Student: Which surface does this minibinder cover on its target, a bacterial DNA-binding transcriptional regulator of the HxlR family?

The target is: MALGKNYERQDCSFARALELLGERWTLLLVRDAFYGVRRYADFLAHLDIPRAVLAERLRTLTEAGVLVRQRYSDSPPRDEYLLTDRGRELWSVFYPLVQWGERHLSTAGPRRLFAHAPCDELLDQTGACRGCGRLAPPDEVEVRPGPGDQSDLRDDPVTEALRRPHRLLEPLL

The starting binder is: SKEKREKEIKEAVKVAEKLIEEYIKAKGGKITEAEEYSLQILLDAAEDGVPPEELRKIHESFVEFFK

This is the structural model for those sequences.
């Protein structure tokens, strides 16, 4: 008997979150949305995700209110995907997960550094600015290449753009 | 050149539109909201300059996914 794809028998809010976020590729897609990736073709080039799976993940995240599909050109009509306020709340979940991965799963140092842009100081492991002590909202965070960066693994436009400092949520491409 | 880029995008859009028409015809003129969502993505990719060969791969992936 095949196991189901969801956690219906788990009375648990974390299980509900995992049903949305816990499928392969979904959190990497959310990561790229924080970096400012907004177009299907750019997600596709960066993630090595199957083409139809990417389309399905974008649809699911849009239906859940994490992304919004927004018309950015009327002539011709073209759509982008942006994080909503609900989606941006995931920063406070995503960032500590990255820090956990860097502490326990990285041998060459952090792949990315995250700074509070107004203070030009790095964030601590909780997301607080080391300079001013306040939790930095994602629209005040700048991502930078870290000492462990292995940028030669990929040459897609997103990877290339991230070799330079970039403000989260601003268009990357 | 700008004119060459615009011509390439026009060609890609024509390819995407033809693939969309073929898909809808194969479905008897009725498609789901999920299928419509994916077909719009194909058109968006063409307008963003994705070349025709890659558009065909995207289309093939959609056809297989919705079988």
């Amino acid at each position: 008997m095949a196991l189901g794809k969801n956690y219906e028998r788990q009375d648990c809010s974390f299980a509900r979150a995992l049903e949305l976020l816990g499928e392969r590729w979904t959190l990497l897609l959310v990561r790229d949305a924080f970096y400012g990736v907004r177009r299907y073709a750019d997600f596709l080039a960066h993630l090595d995700i199957p083409r139809a799976v990417l389309a399905e993940r974008l649809r699911t995240l849009t239906e859940a209110g994490v992304l919004v599909r927004q018309r950015y050109s009327d002539s011709p009509p073209r759509d982008e995907y942006l994080l909503t306020d609900r989606g941006r709340e995931l920063w406070s979940v995503f960032y500590p997960l990255v820090q956990w991965g860097e502490r326990h799963l990285s041998t060459a140092g952090p792949r990315r550094l995250f700074a509070h842009a107004p203070c030009d100081e790095l964030l601590d492991q909780t997301g607080a600015c080391r300079g001013c002590g306040r939790l930095a909202p994602p629209d005040e965070v700048e991502v930078r290449p870290g000492p462990g960066d292995q940028s030669d693994l990929r040459d897609d436009p997103v990877t290339e753009a991230l070799r330079r400092p970039h403000r989260l949520l601003e268009p990357l491409l | 050149s700008k004119e060459k880029r615009e011509k390439e995008i026009k060609e890609a859009v024509k390819v995407a539109e033809k693939l969309i028409e073929e898909y809808i015809k194969a479905k008897g003129g009725k498609i789901t909201e999920a299928e419509e969502y994916s077909l719009q993505i194909l058109l968006d990719a063409a307008e963003d300059g994705v070349p025709p060969e890659e558009l065909r791969k995207i289309h093939e992936s959609f056809v297989e996914f919705f079988k």

Tutor: Its second and third helices lie across an arginine-rich patch of target helices, strands and loops. The structures are modeled, so every effect on binding is a prediction, not a measurement. Each variant is compared with the best design so far, the reference.

Student: What does Asp44Ser do in the binder's second helix?

Tutor: Predicted binding is improved, and this becomes the reference. Asp44 forms a salt bridge with target Arg69 but sits near the negative Asp79, which serine only grazes. Relieving that repulsion may outweigh losing both the bridge and binder Glu47's contact with target Pro76.

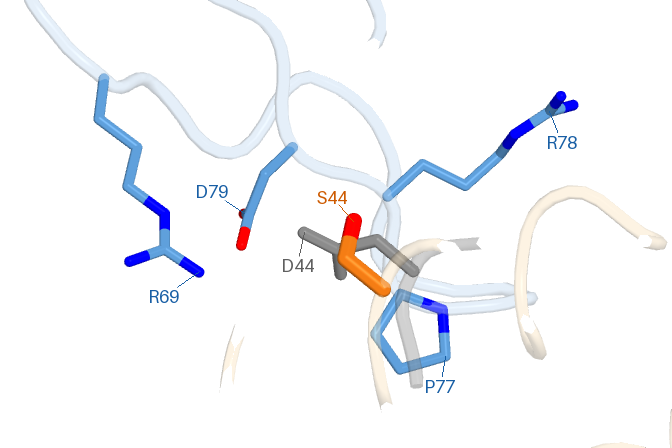
Asp44Ser beside target Arg69 and Asp79, with the old side chain gray, the new one orange and target residues blue. Only one of the repeated predictions is pictured each time, with dashes for its possible hydrogen bonds; a bond that most other predictions lack is treated as absent in the text.

Student: And Lys57Arg, in the third helix?

Tutor: Predicted binding is essentially unchanged, so Lys57 stays. Either side chain rests against target Arg51, putting positive charge beside positive charge.

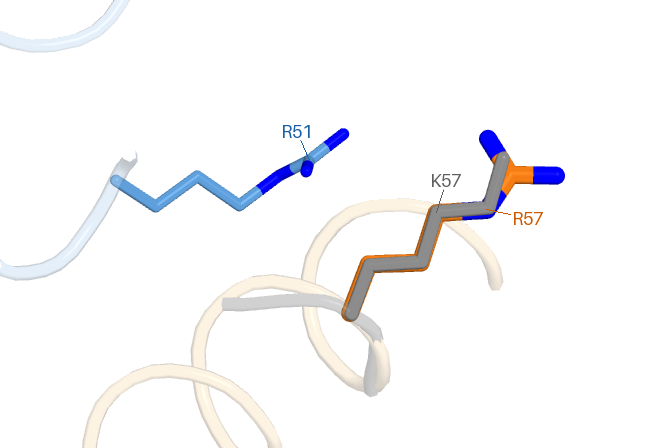
Lys57Arg beside target Arg51.

Student: What about Ser61Glu, a turn further along?

Tutor: It is far less likely to bind, by the model. Serine touches target Arg51 and hydrogen-bonds to the Ala52 backbone. Glutamate trades that bond for a salt bridge and a backbone hydrogen bond with Arg51. Those look favorable, so the contacts don't explain the drop.

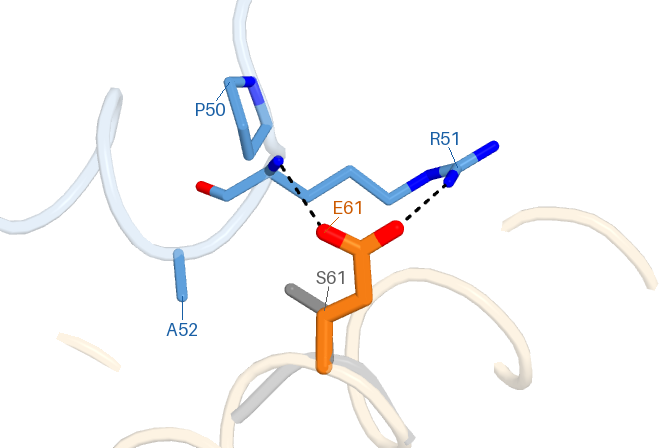
Ser61Glu with target Arg51 and Ala52.

Student: How does Tyr37Phe fare, in the second helix?

Tutor: It improves predicted binding and is carried forward. Tyrosine lies against target Leu58 and Arg59, hydrogen-bonding to Thr62 and the Leu58 backbone. Phenylalanine, lacking the hydroxyl, packs against those residues plus Arg69 and Tyr81, suggesting that this pocket favors a well-seated ring over polar bonds. Binder Glu47 also regains contact with target Pro76.

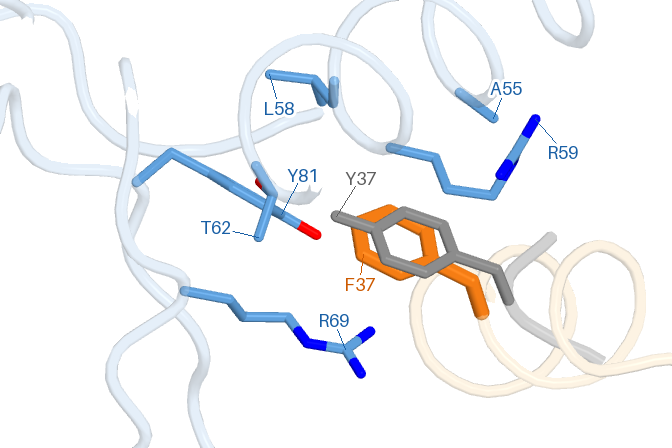
Tyr37Phe among target Leu58, Arg59, Thr62, Arg69 and Tyr81.

Student: And Phe37Leu at the same position?

Tutor: Predicted binding is sharply reduced. The model cannot place this binder confidently, so there are no new contacts to read. Leucine is hydrophobic too, but probably cannot span the pocket as the flat ring does.

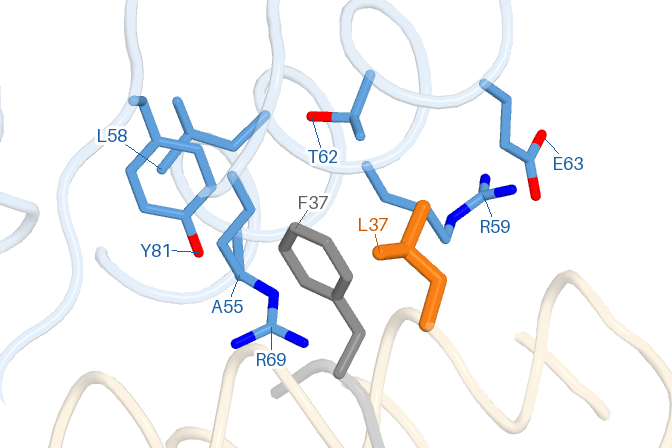
Phe37Leu with target Leu58, Arg59, Thr62 and Tyr81.

Student: What happens with Phe65Glu, near the binder's end?

Tutor: By the model, binding becomes much less likely. Phenylalanine covers target Ala52 and Glu56, whereas glutamate touches only Ala52, and binder Glu47 loses contact with target Pro77. A long acidic side chain may be repelled by target Glu56, though that is an inference.

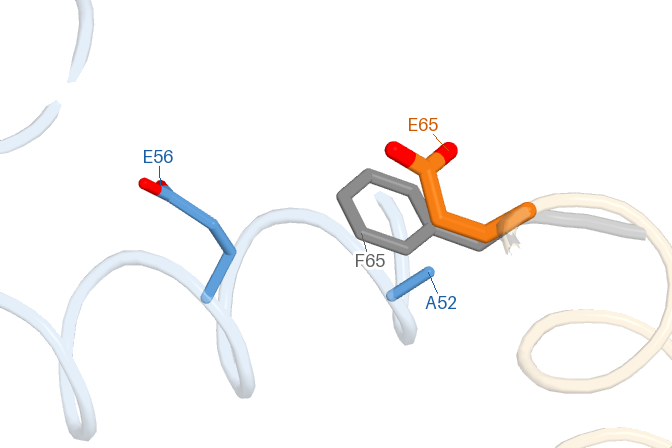
Phe65Glu near target Ala52 and Glu56.

Student: And Phe62Val, also in the third helix?

Tutor: This greatly reduces predicted binding. Phe62 lies over target Ala52 and Ala55, and with valine no reliable arrangement emerges. Alanines protrude very little, so reaching them may take a large side chain.

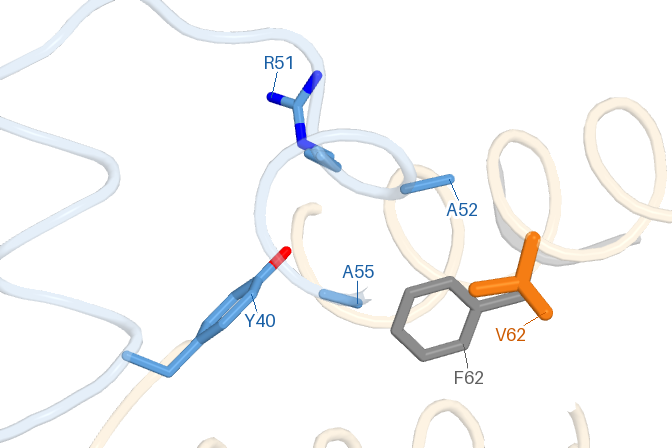
Phe62Val facing target Ala52 and Ala55.

Student: What does Ile41Trp do in the second helix?

Tutor: The model makes it far less likely to bind. Isoleucine fits against target Tyr40 and Ala55, while the tryptophan variant's placement is uncertain. Its bulky rings plausibly overfill that space.

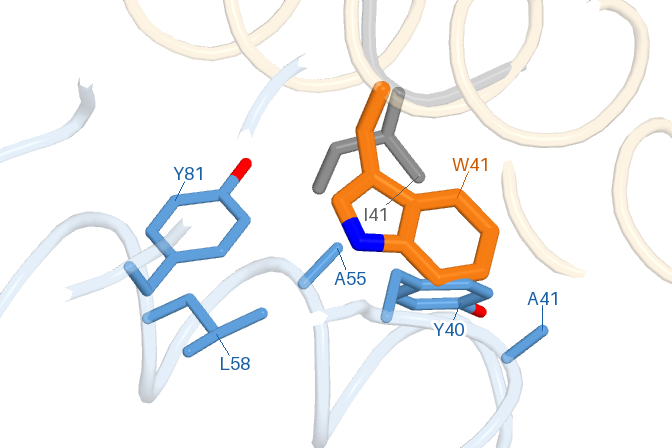
Ile41Trp, laid onto the reference's pose, with target Tyr40 and Ala55.

Student: How about Glu54Ile, in the third helix?

Tutor: Predicted binding falls steeply. Glu54 makes a salt bridge with target Arg51, and isoleucine yields no trustworthy complex. This variant alone cannot separate losing the charge from putting a branched, hydrophobic group at a polar site.

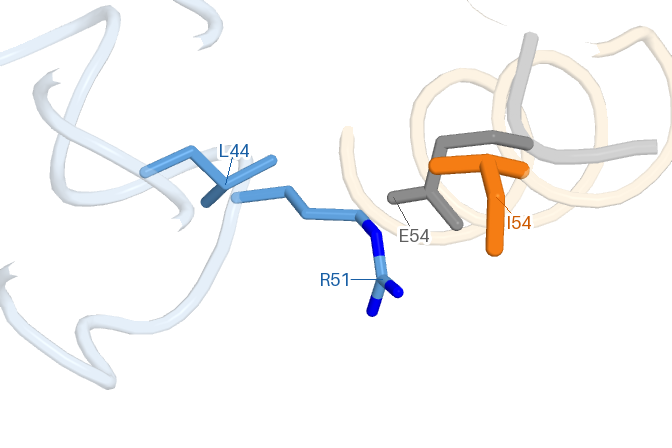
Glu54Ile near target Leu44 and Arg51.

Student: And Glu47Gly, late in the second helix?

Tutor: Predicted binding is greatly improved, making this the reference. Glutamate presses on target loop residues Pro76 and Pro77; glycine merely brushes them and Arg78. Binder Ile9, in the first helix, now reaches Pro76, while binder Val13 and Leu43 meet Pro77. Removing the side chain seems to let the loop settle closer, although binder Ser44 loses a hydrogen bond to the backbone of target Asp79.

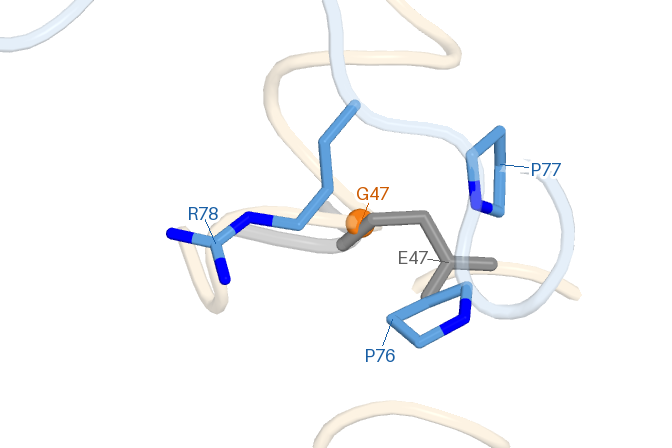
Glu47Gly beside target Pro76, Pro77 and Arg78.

Student: What does Ser61Asp give?

Tutor: It is about as likely to bind, by the model, and Ser61 stays. Aspartate exchanges the hydrogen bond to target Ala52's backbone for packing and a salt bridge with Arg51. It may fit better than glutamate because it is shorter, but the reference differs too.

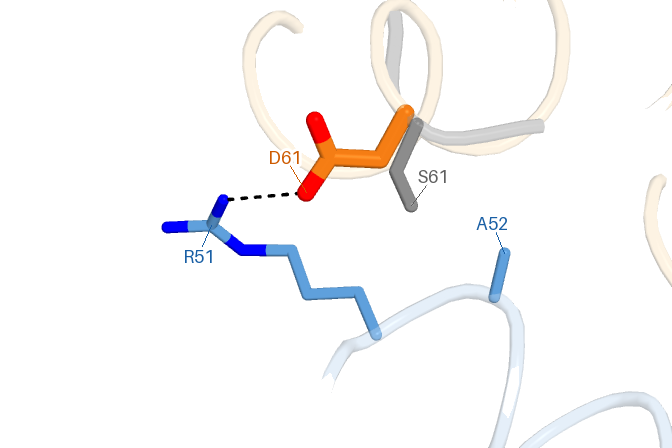
Ser61Asp with target Arg51 and Ala52.

Student: And Gln40Thr, in the second helix?

Tutor: Predicted binding holds level, so the reference stands. Threonine keeps glutamine's contact with target Arg69 but drops its hydrogen bond to Asp79, which apparently contributes little. Binder Glu33 also ends up near the like-charged target Glu63.

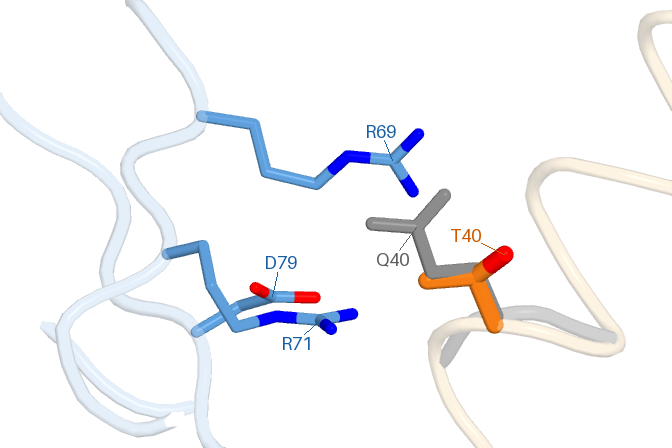
Gln40Thr near target Arg69 and Asp79.

Student: What about Ile58Trp, in the third helix?

Tutor: Predicted binding is strongly reduced. Isoleucine sits against target Tyr40 and Arg51, and tryptophan adds Ala41 and Leu44. Binder Phe62 gains contacts too, but binder Lys57 leaves target Arg51, and binder Ser61 loses its bond to target Ala52. The bulk may shift the helix, giving more contact but a poorer fit.

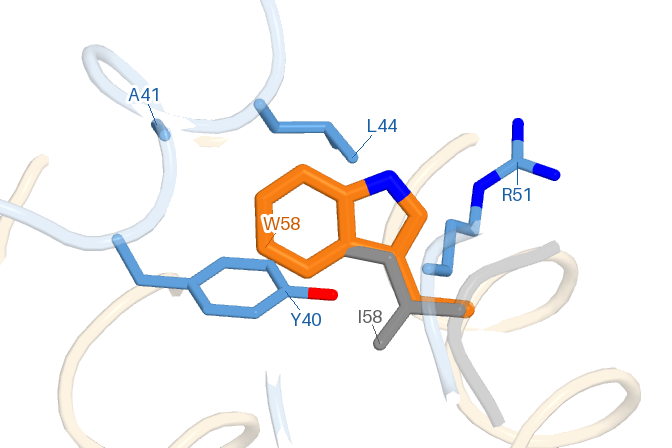
Ile58Trp among target Tyr40, Ala41, Leu44 and Arg51.

Student: How does Glu54Lys compare?

Tutor: It leaves predicted binding about the same and is not kept. The salt bridge with target Arg51 disappears, and lysine finds no lasting partner. Binder Asp48 loses packing against target Arg78, while binder Lys57's charge no longer sits near Arg51, perhaps compensating. The bridge thus looks dispensable, and isoleucine's problem is more plausibly its shape or hydrophobicity.

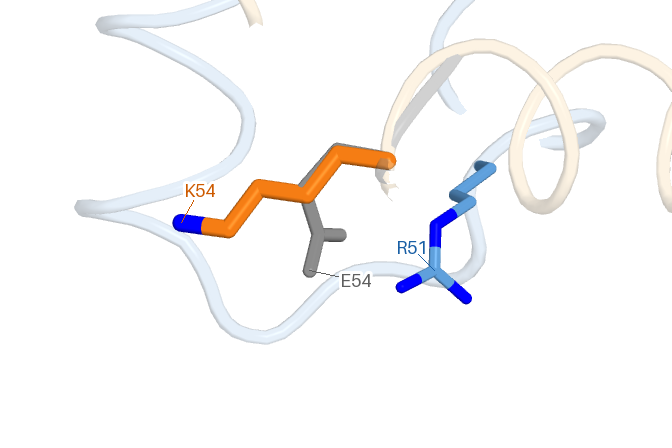
Glu54Lys with target Arg51.

Student: And Gln40Leu?

Tutor: By the model, binding is about equally likely, so Gln40 remains. Like threonine, leucine touches target Arg69 without bonding to Asp79, again suggesting that the hydrogen bond is optional.

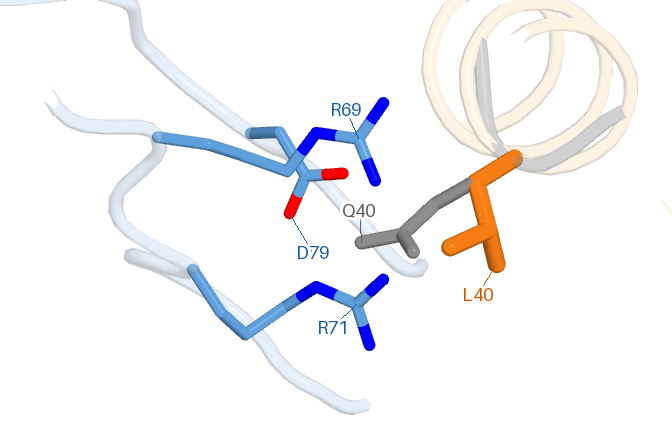
Gln40Leu near target Arg69 and Asp79.

Student: What happens with Gly47Leu?

Tutor: Predicted binding is much reduced. Where glycine leaves room, leucine meets target Pro76, and its backbone hydrogen-bonds to Arg78. Binder Ile9, Val13 and Leu43 all lose their proline contacts, as though the side chain holds the loop away.

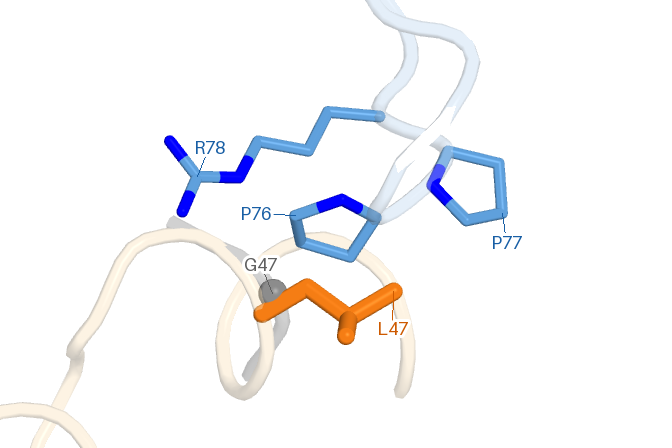
Gly47Leu beside target Pro76, Pro77 and Arg78.

Student: And Gly47Trp?

Tutor: It is less likely to bind, by the model, though the drop is smaller than with leucine. Tryptophan lies against target Pro76, Pro77 and Arg78, which may partly repay the loop contacts lost by binder Ile9 and Val13. Binder Ser44 swaps packing against target Arg78 for a bond to the Asp79 backbone. Glycine stays.

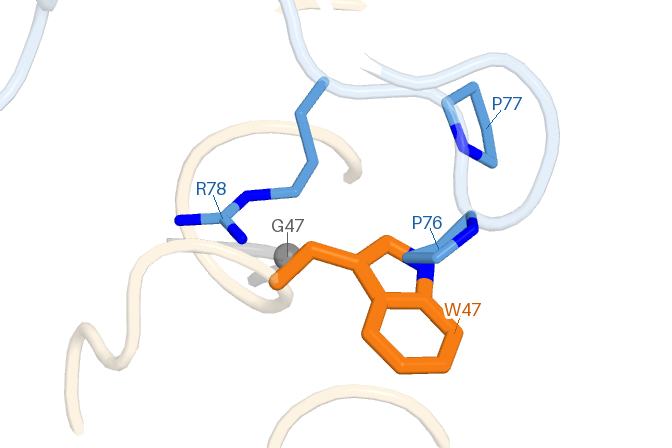
Gly47Trp beside target Pro76, Pro77 and Arg78.

Student: What does Phe65Asp do?

Tutor: Predicted binding is roughly unchanged, and Phe65 is retained. Aspartate keeps the contact with target Ala52 and loses Glu56, just as glutamate does, while binder Phe62 gains target Tyr40. So the ring is not essential here. Shorter reach or the different reference may separate the two acids; their own contacts don't.

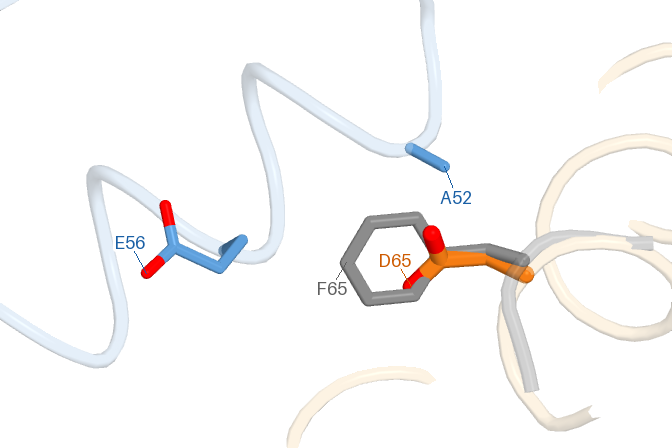
Phe65Asp near target Ala52 and Glu56.

Student: Which design ranks best overall?

Tutor: Tyr37Phe + Asp44Ser + Glu47Gly, which has a confidently modeled interface and far better predicted binding than the start.

Its sequence is: SKEKREKEIKEAVKVAEKLIEEYIKAKGGKITEAEEFSLQILLSAAGDGVPPEELRKIHESFVEFFK

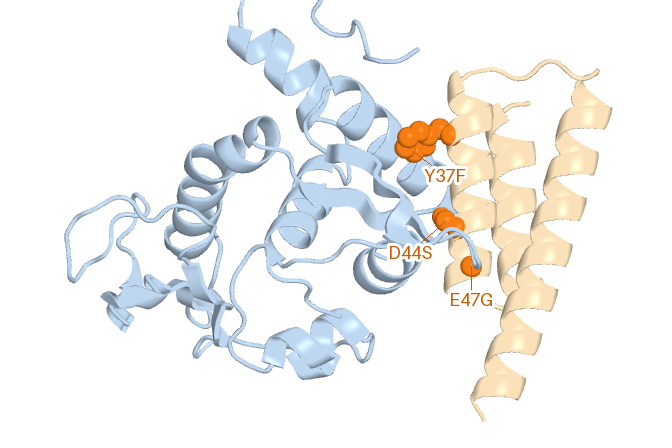
The whole complex, with the target pale blue, the binder pale orange and Tyr37Phe + Asp44Ser + Glu47Gly as orange spheres.

Student: So what does this target want from a binder?

Tutor: The predictions favor a closely fitted hydrophobic center: binder Phe37 between target Leu58, Arg59, Thr62, Arg69 and Tyr81, binder Ile41 and Ile58 against target Tyr40, and binder Phe62 over target Ala52 and Ala55. They also favor a small, neutral serine at binder position 44, beside target Asp79, and glycine at 47, leaving room for the target's proline loop. Binder Asp48 pairs with target Tyr72 and Arg78, though no variant tests it.

Elsewhere on the binder, they tolerate threonine or leucine at 40, either charge at 54, arginine at 57, and aspartate at 61 or 65. They argue against replacing the rings at 37 and 62 with smaller aliphatic groups, tryptophan at 41 or 58, bulk at 47, isoleucine at 54, and glutamate at 61 or 65.